Designing a Minibinder Against a Hemerythrin-like Protein

A methionine sits amid hydrophobic and charged side chains on a helical face of the target, a hemerythrin-like domain-containing protein from Burkholderia. The binder is a 67-residue minibinder. All structures and outcomes here are computed, and none has been confirmed by experiment.

Target: MAETIFDALRESHEIQRSLMRRLLRSQPGEARSALFEQLRIELGAHEAAEERFLYVPMLMDDRGLHPSRDALADHHRLDEIVDELRGRDSGSRGWLATLRKLSAELHDHLKEEEKIFFQISGKILRASDKTALAKHYRNDYLRMHATLAEA

Starting binder: MEELVRELREKVKKFVKRVMRRGMPREIRELAFLLGRAIAKYYGPSPELIEEVDEIVEEIIEEELRR

Co-folded model of the target and the binder:
Amino acid sequence: MAETIFDALRESHEIQRSLMRRLLRSQPGEARSALFEQLRIELGAHEAAEERFLYVPMLMDDRGLHPSRDALADHHRLDEIVDELRGRDSGSRGWLATLRKLSAELHDHLKEEEKIFFQISGKILRASDKTALAKHYRNDYLRMHATLAEA
Amino acid sequence: MEELVRELREKVKKFVKRVMRRGMPREIRELAFLLGRAIAKYYGPSPELIEEVDEIVEEIIEEELRR
């Protein structure tokens, strides 16, 4: 069975969950900063490739329009929290509380996406679309991962 | 940039026409800007690029609404 875009997206979701869990357990210092950087890059690359190759197609379908709007709004909220955390030292007062907010928002987003959005889009997309989009997603994810790592 | 502009004009124009046919004129601007920004992320995560994309999307919206 060929890989679908949902398989590729779920793989990234598990990476995000693992990084967030490790980050929440980390002590202030270089290790925490490195884990946050890894999470920032993973989430950013995931979001960019997902938006391009899943959300954009779904916005173009009547059934996908409102779920895609909601998902894009979730990504915007997550980006805002990431930017706030990136602008502050990871040992500063309140940083961990803001990280916990990011964690809650991220887990809610991933759960709702896996439970609802992927089911809606899975009914909309043809099987050949799902496998073709997986390849496009992975290529763009890798490109964006490298781009964000240099930023 | 030429590739981004071409994709924006193709997809955003098609999108605006579709939303208009569905009778959702109040949501056209919000949704079109979200679509344009999603497309633009592929080309780079630059605030300056996003502003340029928003201007292009605005132009497309105005063109389609005049028709």

That methionine, M60, forms a hydrophobic patch with V56, L59 and L65. The binder presents its first helix to M60 and D62, and its second to R69 and the acidic cluster of E47, E51 and D79. In what follows, residues numbered up to 45 are the binder's, and higher numbers are the target's. Each trial is compared with the working design, the best so far.

Trial 1. F15N/L35R/Y43W changes F15, which rests against L59, M60 and L65, along with L35, against V56 and L59, and Y43, which only grazes R52 and R143. Predicted binding is much weaker. The binder cannot be placed reliably, plausibly because polar and charged groups now face the hydrophobic patch.

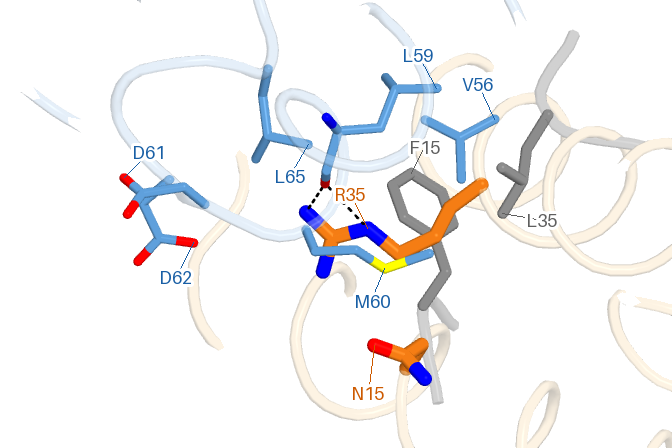
L35R and F15N near target V56, L59, M60 and L65, with old side chains gray, new ones orange and target residues blue. Each close-up shows one of several predicted models, with close polar atoms joined by dashes; the text counts only contacts that most of the models share.

Trial 2. R22W/M24Y/E30W replaces the salt-bridge partners of D62 and R69, together with a loop methionine touching L65. Predicted affinity is lower. No dependable pose emerges, but aromatic rings cannot reproduce the original charge pairing.

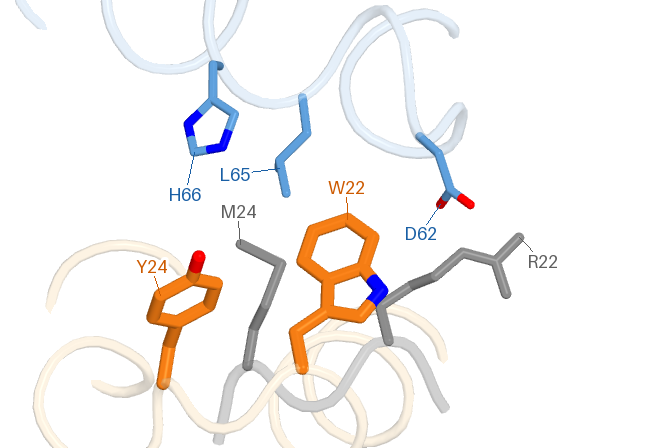
R22W and M24Y near target D62, L65 and H66.

Trial 3. E30L/L31I/K41N alters the second helix, where E30 pairs with R69, L31 touches L65 and R69, and K41 bridges to the acidic cluster. The modelled interaction gets much weaker. The pose is uncertain, and lost charge pairing seems a likelier cause than the conservative L31I.

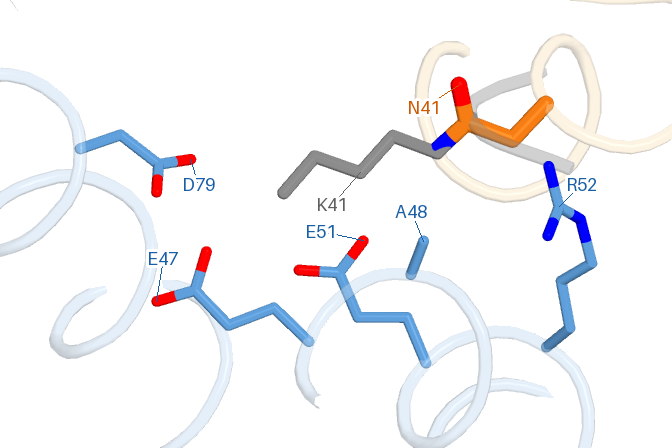
K41N near target E47, E51 and D79.

Trial 4. K11I/A38E changes two residues with marginal contacts, K11 by V56 and M60, and A38 by E51, V56 and L72. The pair is predicted to be very damaging. No convincing complex forms in the model, perhaps because the new glutamate would sit close to the like charge of E51.

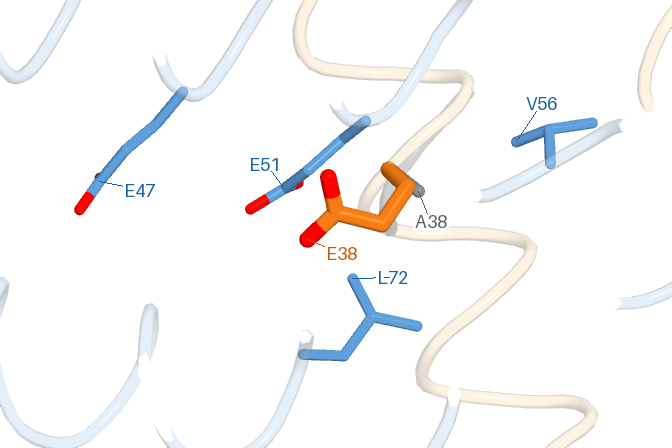
A38E, laid onto the earlier pose, near target E47, E51, V56 and L72.

Trial 5. A38K/K41I puts lysine at the small position near E51 and removes the lysine that meets the acidic cluster. Predicted affinity is far lower. The binding mode is unresolved, but a charge one helical turn away apparently cannot stand in for K41, or finds too little room.

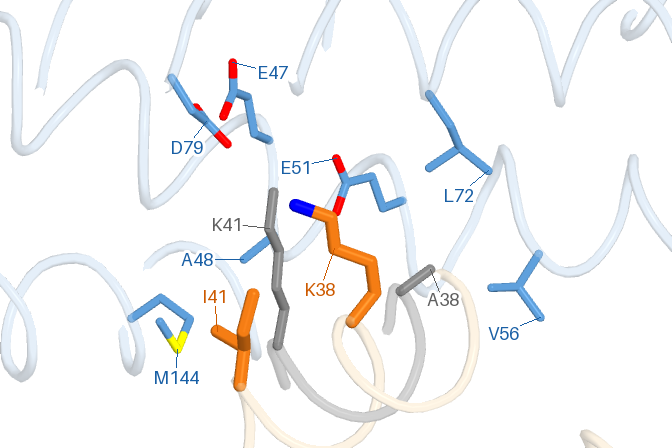
K41I and A38K near target E47, E51, V56 and D79.

Trial 6. K11Y/K41R replaces both the lysine skimming V56 and M60 and the lysine at the acidic cluster. Predicted binding is much stronger, and this becomes the working design. Y11 lies against R52, V56 and M60 and hydrogen-bonds to R52, while R41 keeps the salt bridges and fits more closely against E47. A ring suits a hydrophobic edge, and arginine's broad charged group suits clustered carboxylates, so either substitution may contribute.

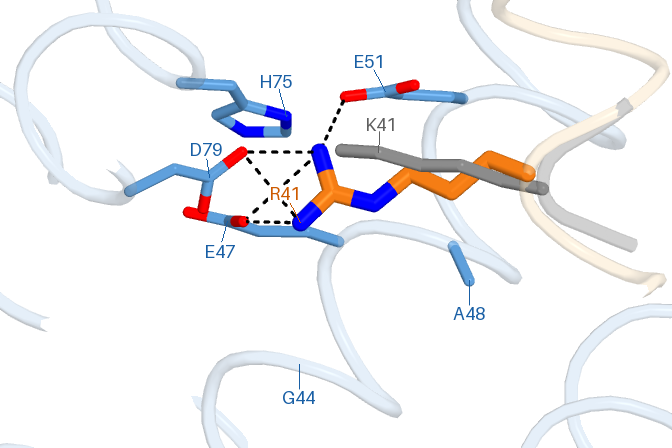
K41R near target E47, A48, E51 and D79.

Trial 7. R41A/Y42E removes the arginine at the acidic cluster and the neighbouring ring, which contacts D140 and R143. The combination is predicted to be very harmful. No trustworthy pose remains, as might be expected when an acidic region is offered a negative charge and loses a positive one.

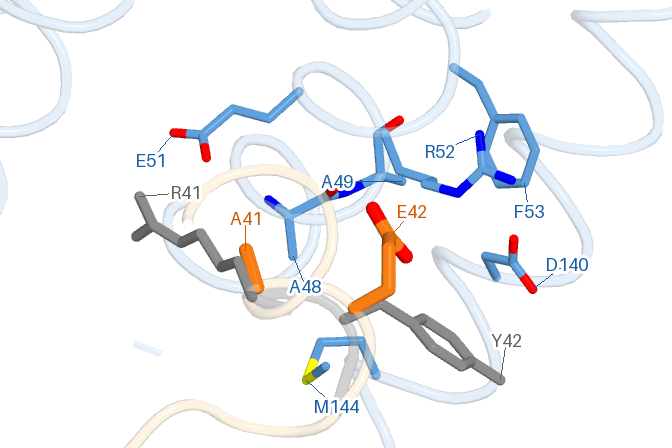
R41A and Y42E, laid onto the earlier pose, near target E51, R52 and D140.

Trial 8. Y11F/R18I removes the hydroxyl that bonds to R52, and an arginine that touches M60, bonds to its backbone and pairs with D62. Predicted affinity is much lower. F11 still meets V56 and M60 but leaves R52, and I18 keeps only nonpolar contact with M60. The lost polar bonds or isoleucine's branched shape could be responsible.

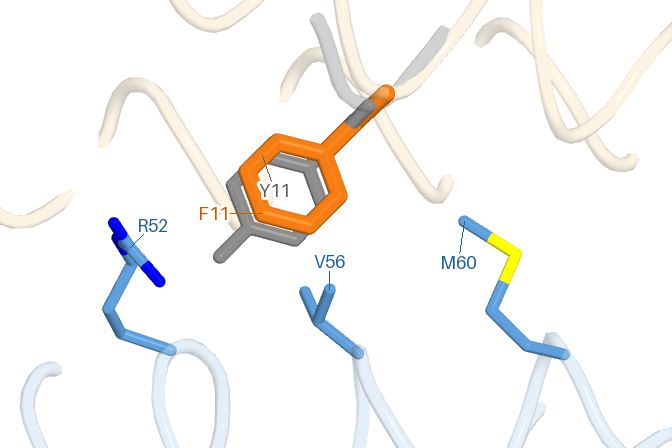
Y11F near target R52, V56 and M60.

Trial 9. L4V/R18M/V19L again replaces the arginine at M60 and D62, plus two residues with no steady target contact. The set is predicted to be tolerated, with essentially no change, and is not carried forward. M18 lies against M60, L19 brushes L65 and R22 draws closer to D62. The polar bonds of R18 therefore seem dispensable in this setting.

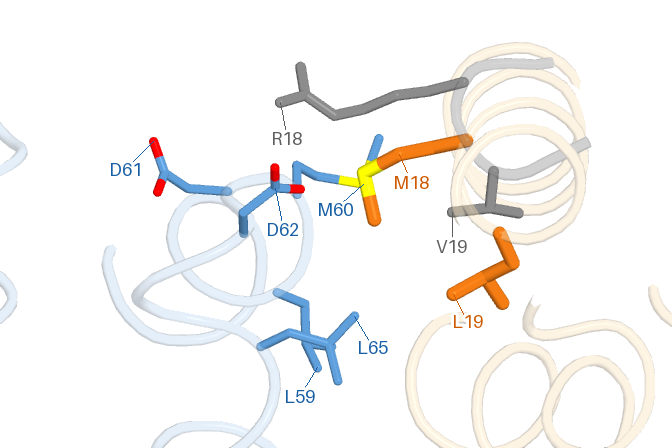
R18M and V19L near target M60, D62 and L65.

Trial 10. R18M/L31D combines the same replacement at M60 and D62 with a change to the leucine touching L65 and R69. The modelled interaction gets weaker. D31 gains a salt bridge to R69 but holds a charge against L65, and Y11 slips off M60. Since trial 9 accommodates R18M, the aspartate is the likelier cause.

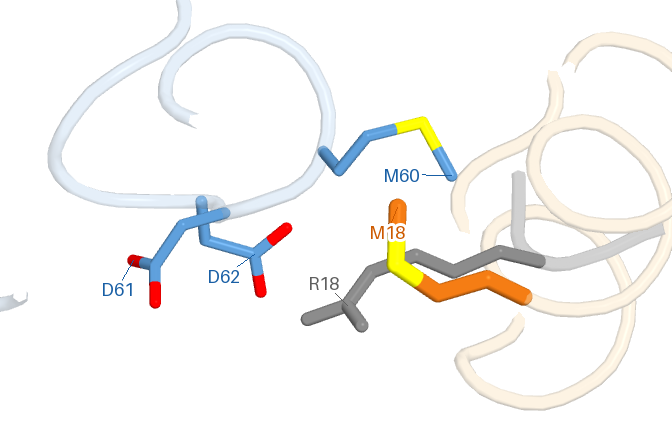
R18M near target M60, D61 and D62.

Trial 11. E7M/I39M/R41Y changes the salt-bridge partner of R52, an isoleucine just reaching R52 and V56, and the arginine at the acidic cluster. Predicted binding is far weaker. The binder's placement is doubtful, although the result fits a need for positive charge at position 41.

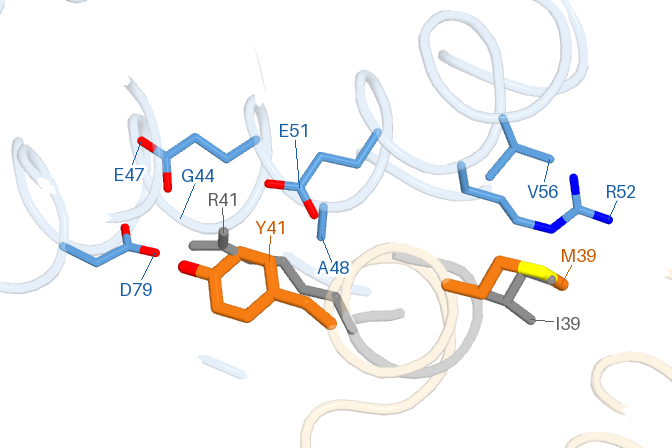
R41Y and I39M, laid onto the earlier pose, near target E47, E51, R52, V56 and D79.

Trial 12. R18M/I39A replaces the arginine at M60 and D62 and shortens the isoleucine near R52 and V56. Together they are predicted to be very damaging, and the pose becomes unreliable. Trial 9 directs suspicion toward I39A. The light target contacts of I39 do not explain so large an effect, so it may help support the binder's own fold.

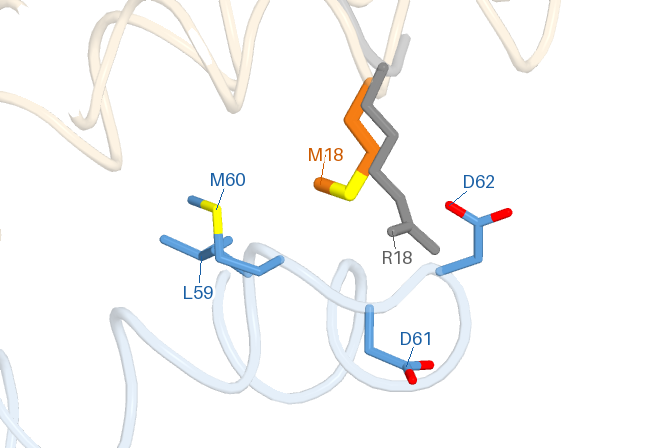
R18M, laid onto the earlier pose, near target L59, M60 and D62.

Trial 13. R18I/I39W/Y42N changes those same positions and the tyrosine against D140 and R143. Predicted affinity is much lower. Without a credible pose, crowding by tryptophan, loss of the tyrosine ring and the change at position 18 all remain possible causes.

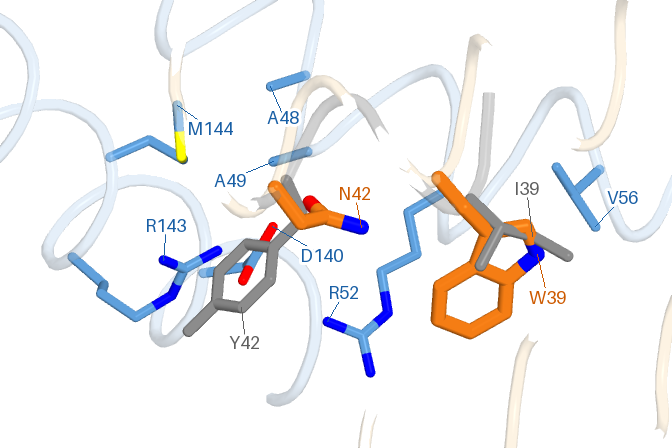
Y42N and I39W near target R52, V56, D140 and R143.

Trial 14. F15L/R18M/L31I changes residues around the hydrophobic patch: F15 at M60 and L65, R18 at M60 and D62, and L31 at L65 and R69. The modelled interaction gets stronger, and all three substitutions enter the working design. L15 and I31 both reach L59, and M18 spans M60 and L65. R21 now pairs with D62, and R22 bonds to its backbone. The gain probably reflects a better collective fit, with nearby arginines taking over the polar role of R18.

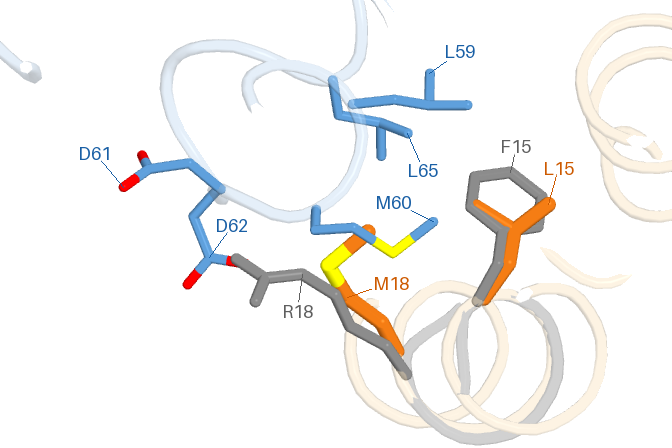
R18M and F15L near target L59, M60, D62 and L65, with the old binder laid onto the new pose.

Trial 15. Y11L/I31D replaces the ring over V56 and M60 and the isoleucine against L59, L65 and R69. Predicted binding is much weaker. L11 scarcely reaches its partners, and D31 pairs with R69 but abandons both leucines. As in trial 10, the added salt bridge seems a poor trade for a hydrophobic side chain.

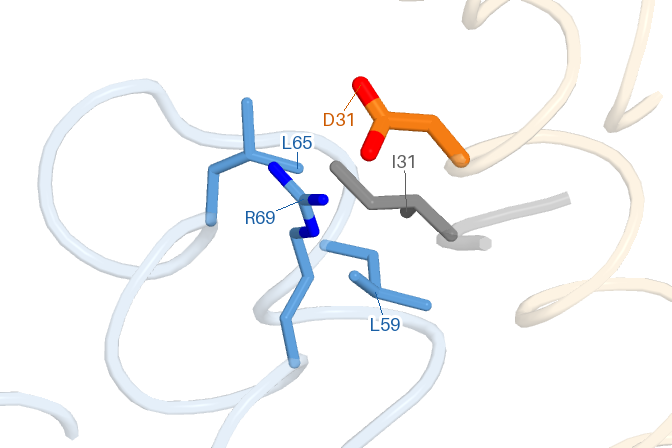
I31D near target L59, L65 and R69.

Trial 16. L4V/V19L/Y42F changes two residues lacking steady target contacts and a tyrosine now lying against R52, F53 and D140. Predicted affinity is higher, and the variant becomes the working design. L19 settles against L65, while F42 meets R52 and V56 and keeps the backbone hydrogen bond to R143. R37 also gains H76, though E7 loses R52. L4V and V19L appeared in the neutral trial 9, which hints at Y42F, but the backgrounds differ.

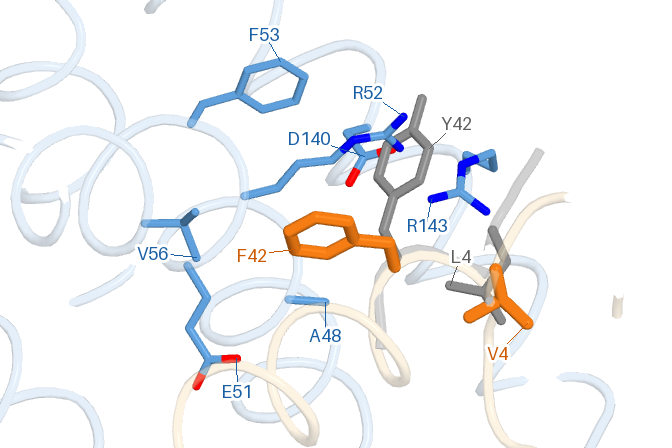
Y42F and L4V, with target R52, F53, V56 and R143.

Trial 17. E30A/L35F removes the partner of R69 and enlarges the leucine over V56, L59 and M60. The pair is predicted to be very harmful. A30 makes no steady contact, and although F35 keeps the same neighbours, Y11 loses V56 and M60, and K14 loses M60. The larger ring may prop the first helix away, compounding the lost salt bridge.

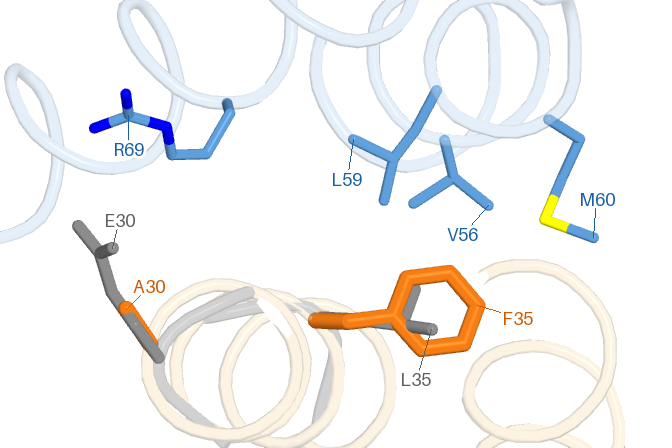
L35F and E30A near target V56, L59, M60 and R69.

Trial 18. E30H/L35I/R37E revisits those positions at R69 and the hydrophobic patch, and reverses the charge of the arginine bonded to H76. The modelled interaction gets much weaker. H30 only grazes R69, which pairs with E27 instead, and E37 lets go of H76. I35 retains its contacts, but M18 and L19 leave L65, so both polar losses and shifted packing may matter.

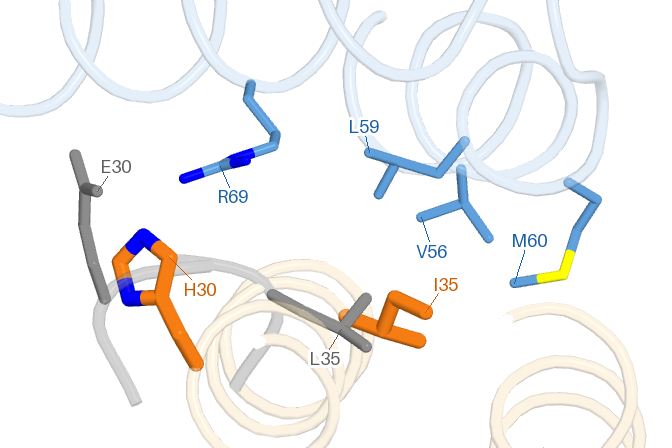
L35I and E30H near target V56, L59, M60 and R69.

Trial 19. Y11Q/R22T/L34I changes the ring at V56 and M60, the arginine engaging D62 and L65, and the leucine against L72 and A73. Predicted affinity is far lower. Q11 keeps only M60, T22 hardly reaches D62, and I34 trades A73 for R69. Less coverage of the patch and the missing bonds to D62 are plausible reasons.

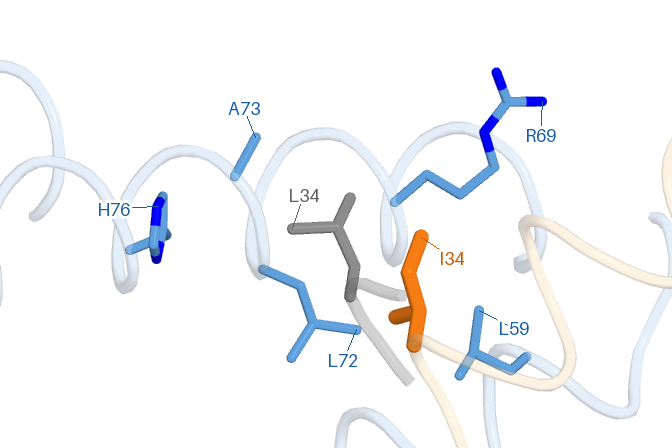
L34I near target R69, L72 and A73.

The best design overall is that of trial 16, carrying L4V/K11Y/F15L/R18M/V19L/L31I/K41R/Y42F. Its interface is confidently modelled, and its predicted binding is much stronger than that of the starting binder.

Final binder: MEEVVRELREYVKKLVKMLMRRGMPREIREIAFLLGRAIARFYGPSPELIEEVDEIVEEIIEEELRR

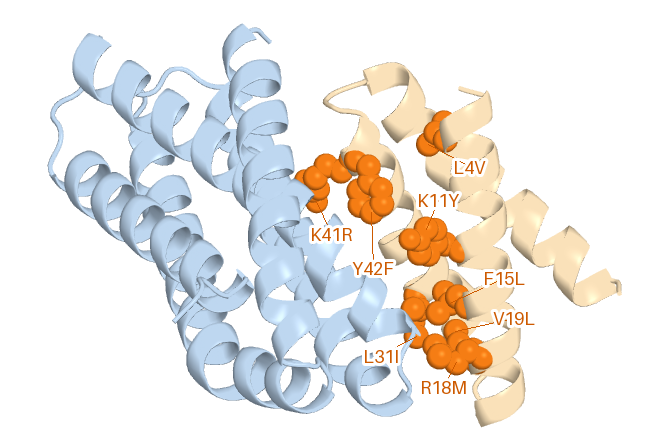
The final complex, with the target pale blue, the binder pale orange and side chains that differ from the start as orange spheres.

Because substitutions were tested in groups, the preference at any one position is an inference. The predictions favor covering target V56, L59, M60 and L65 with tyrosine at binder position 11 and aliphatic side chains at 15, 19, 31 and 35, joined by methionine at 18. They also favor phenylalanine at 42 against R52 and V56, leucine at 34 against L72, and keeping A38 small and I39 intact.

Around this core, the predictions favor complementary polar groups: arginine at 41 for E47, E51 and D79, arginines at 21 and 22 for D62, glutamate at 30 for R69, and arginine at 37 for H76. They disfavor removing the charges at 22, 30 or 41, adding bulk at 35, and placing charge against the hydrophobic patch, even when it brings a new salt bridge.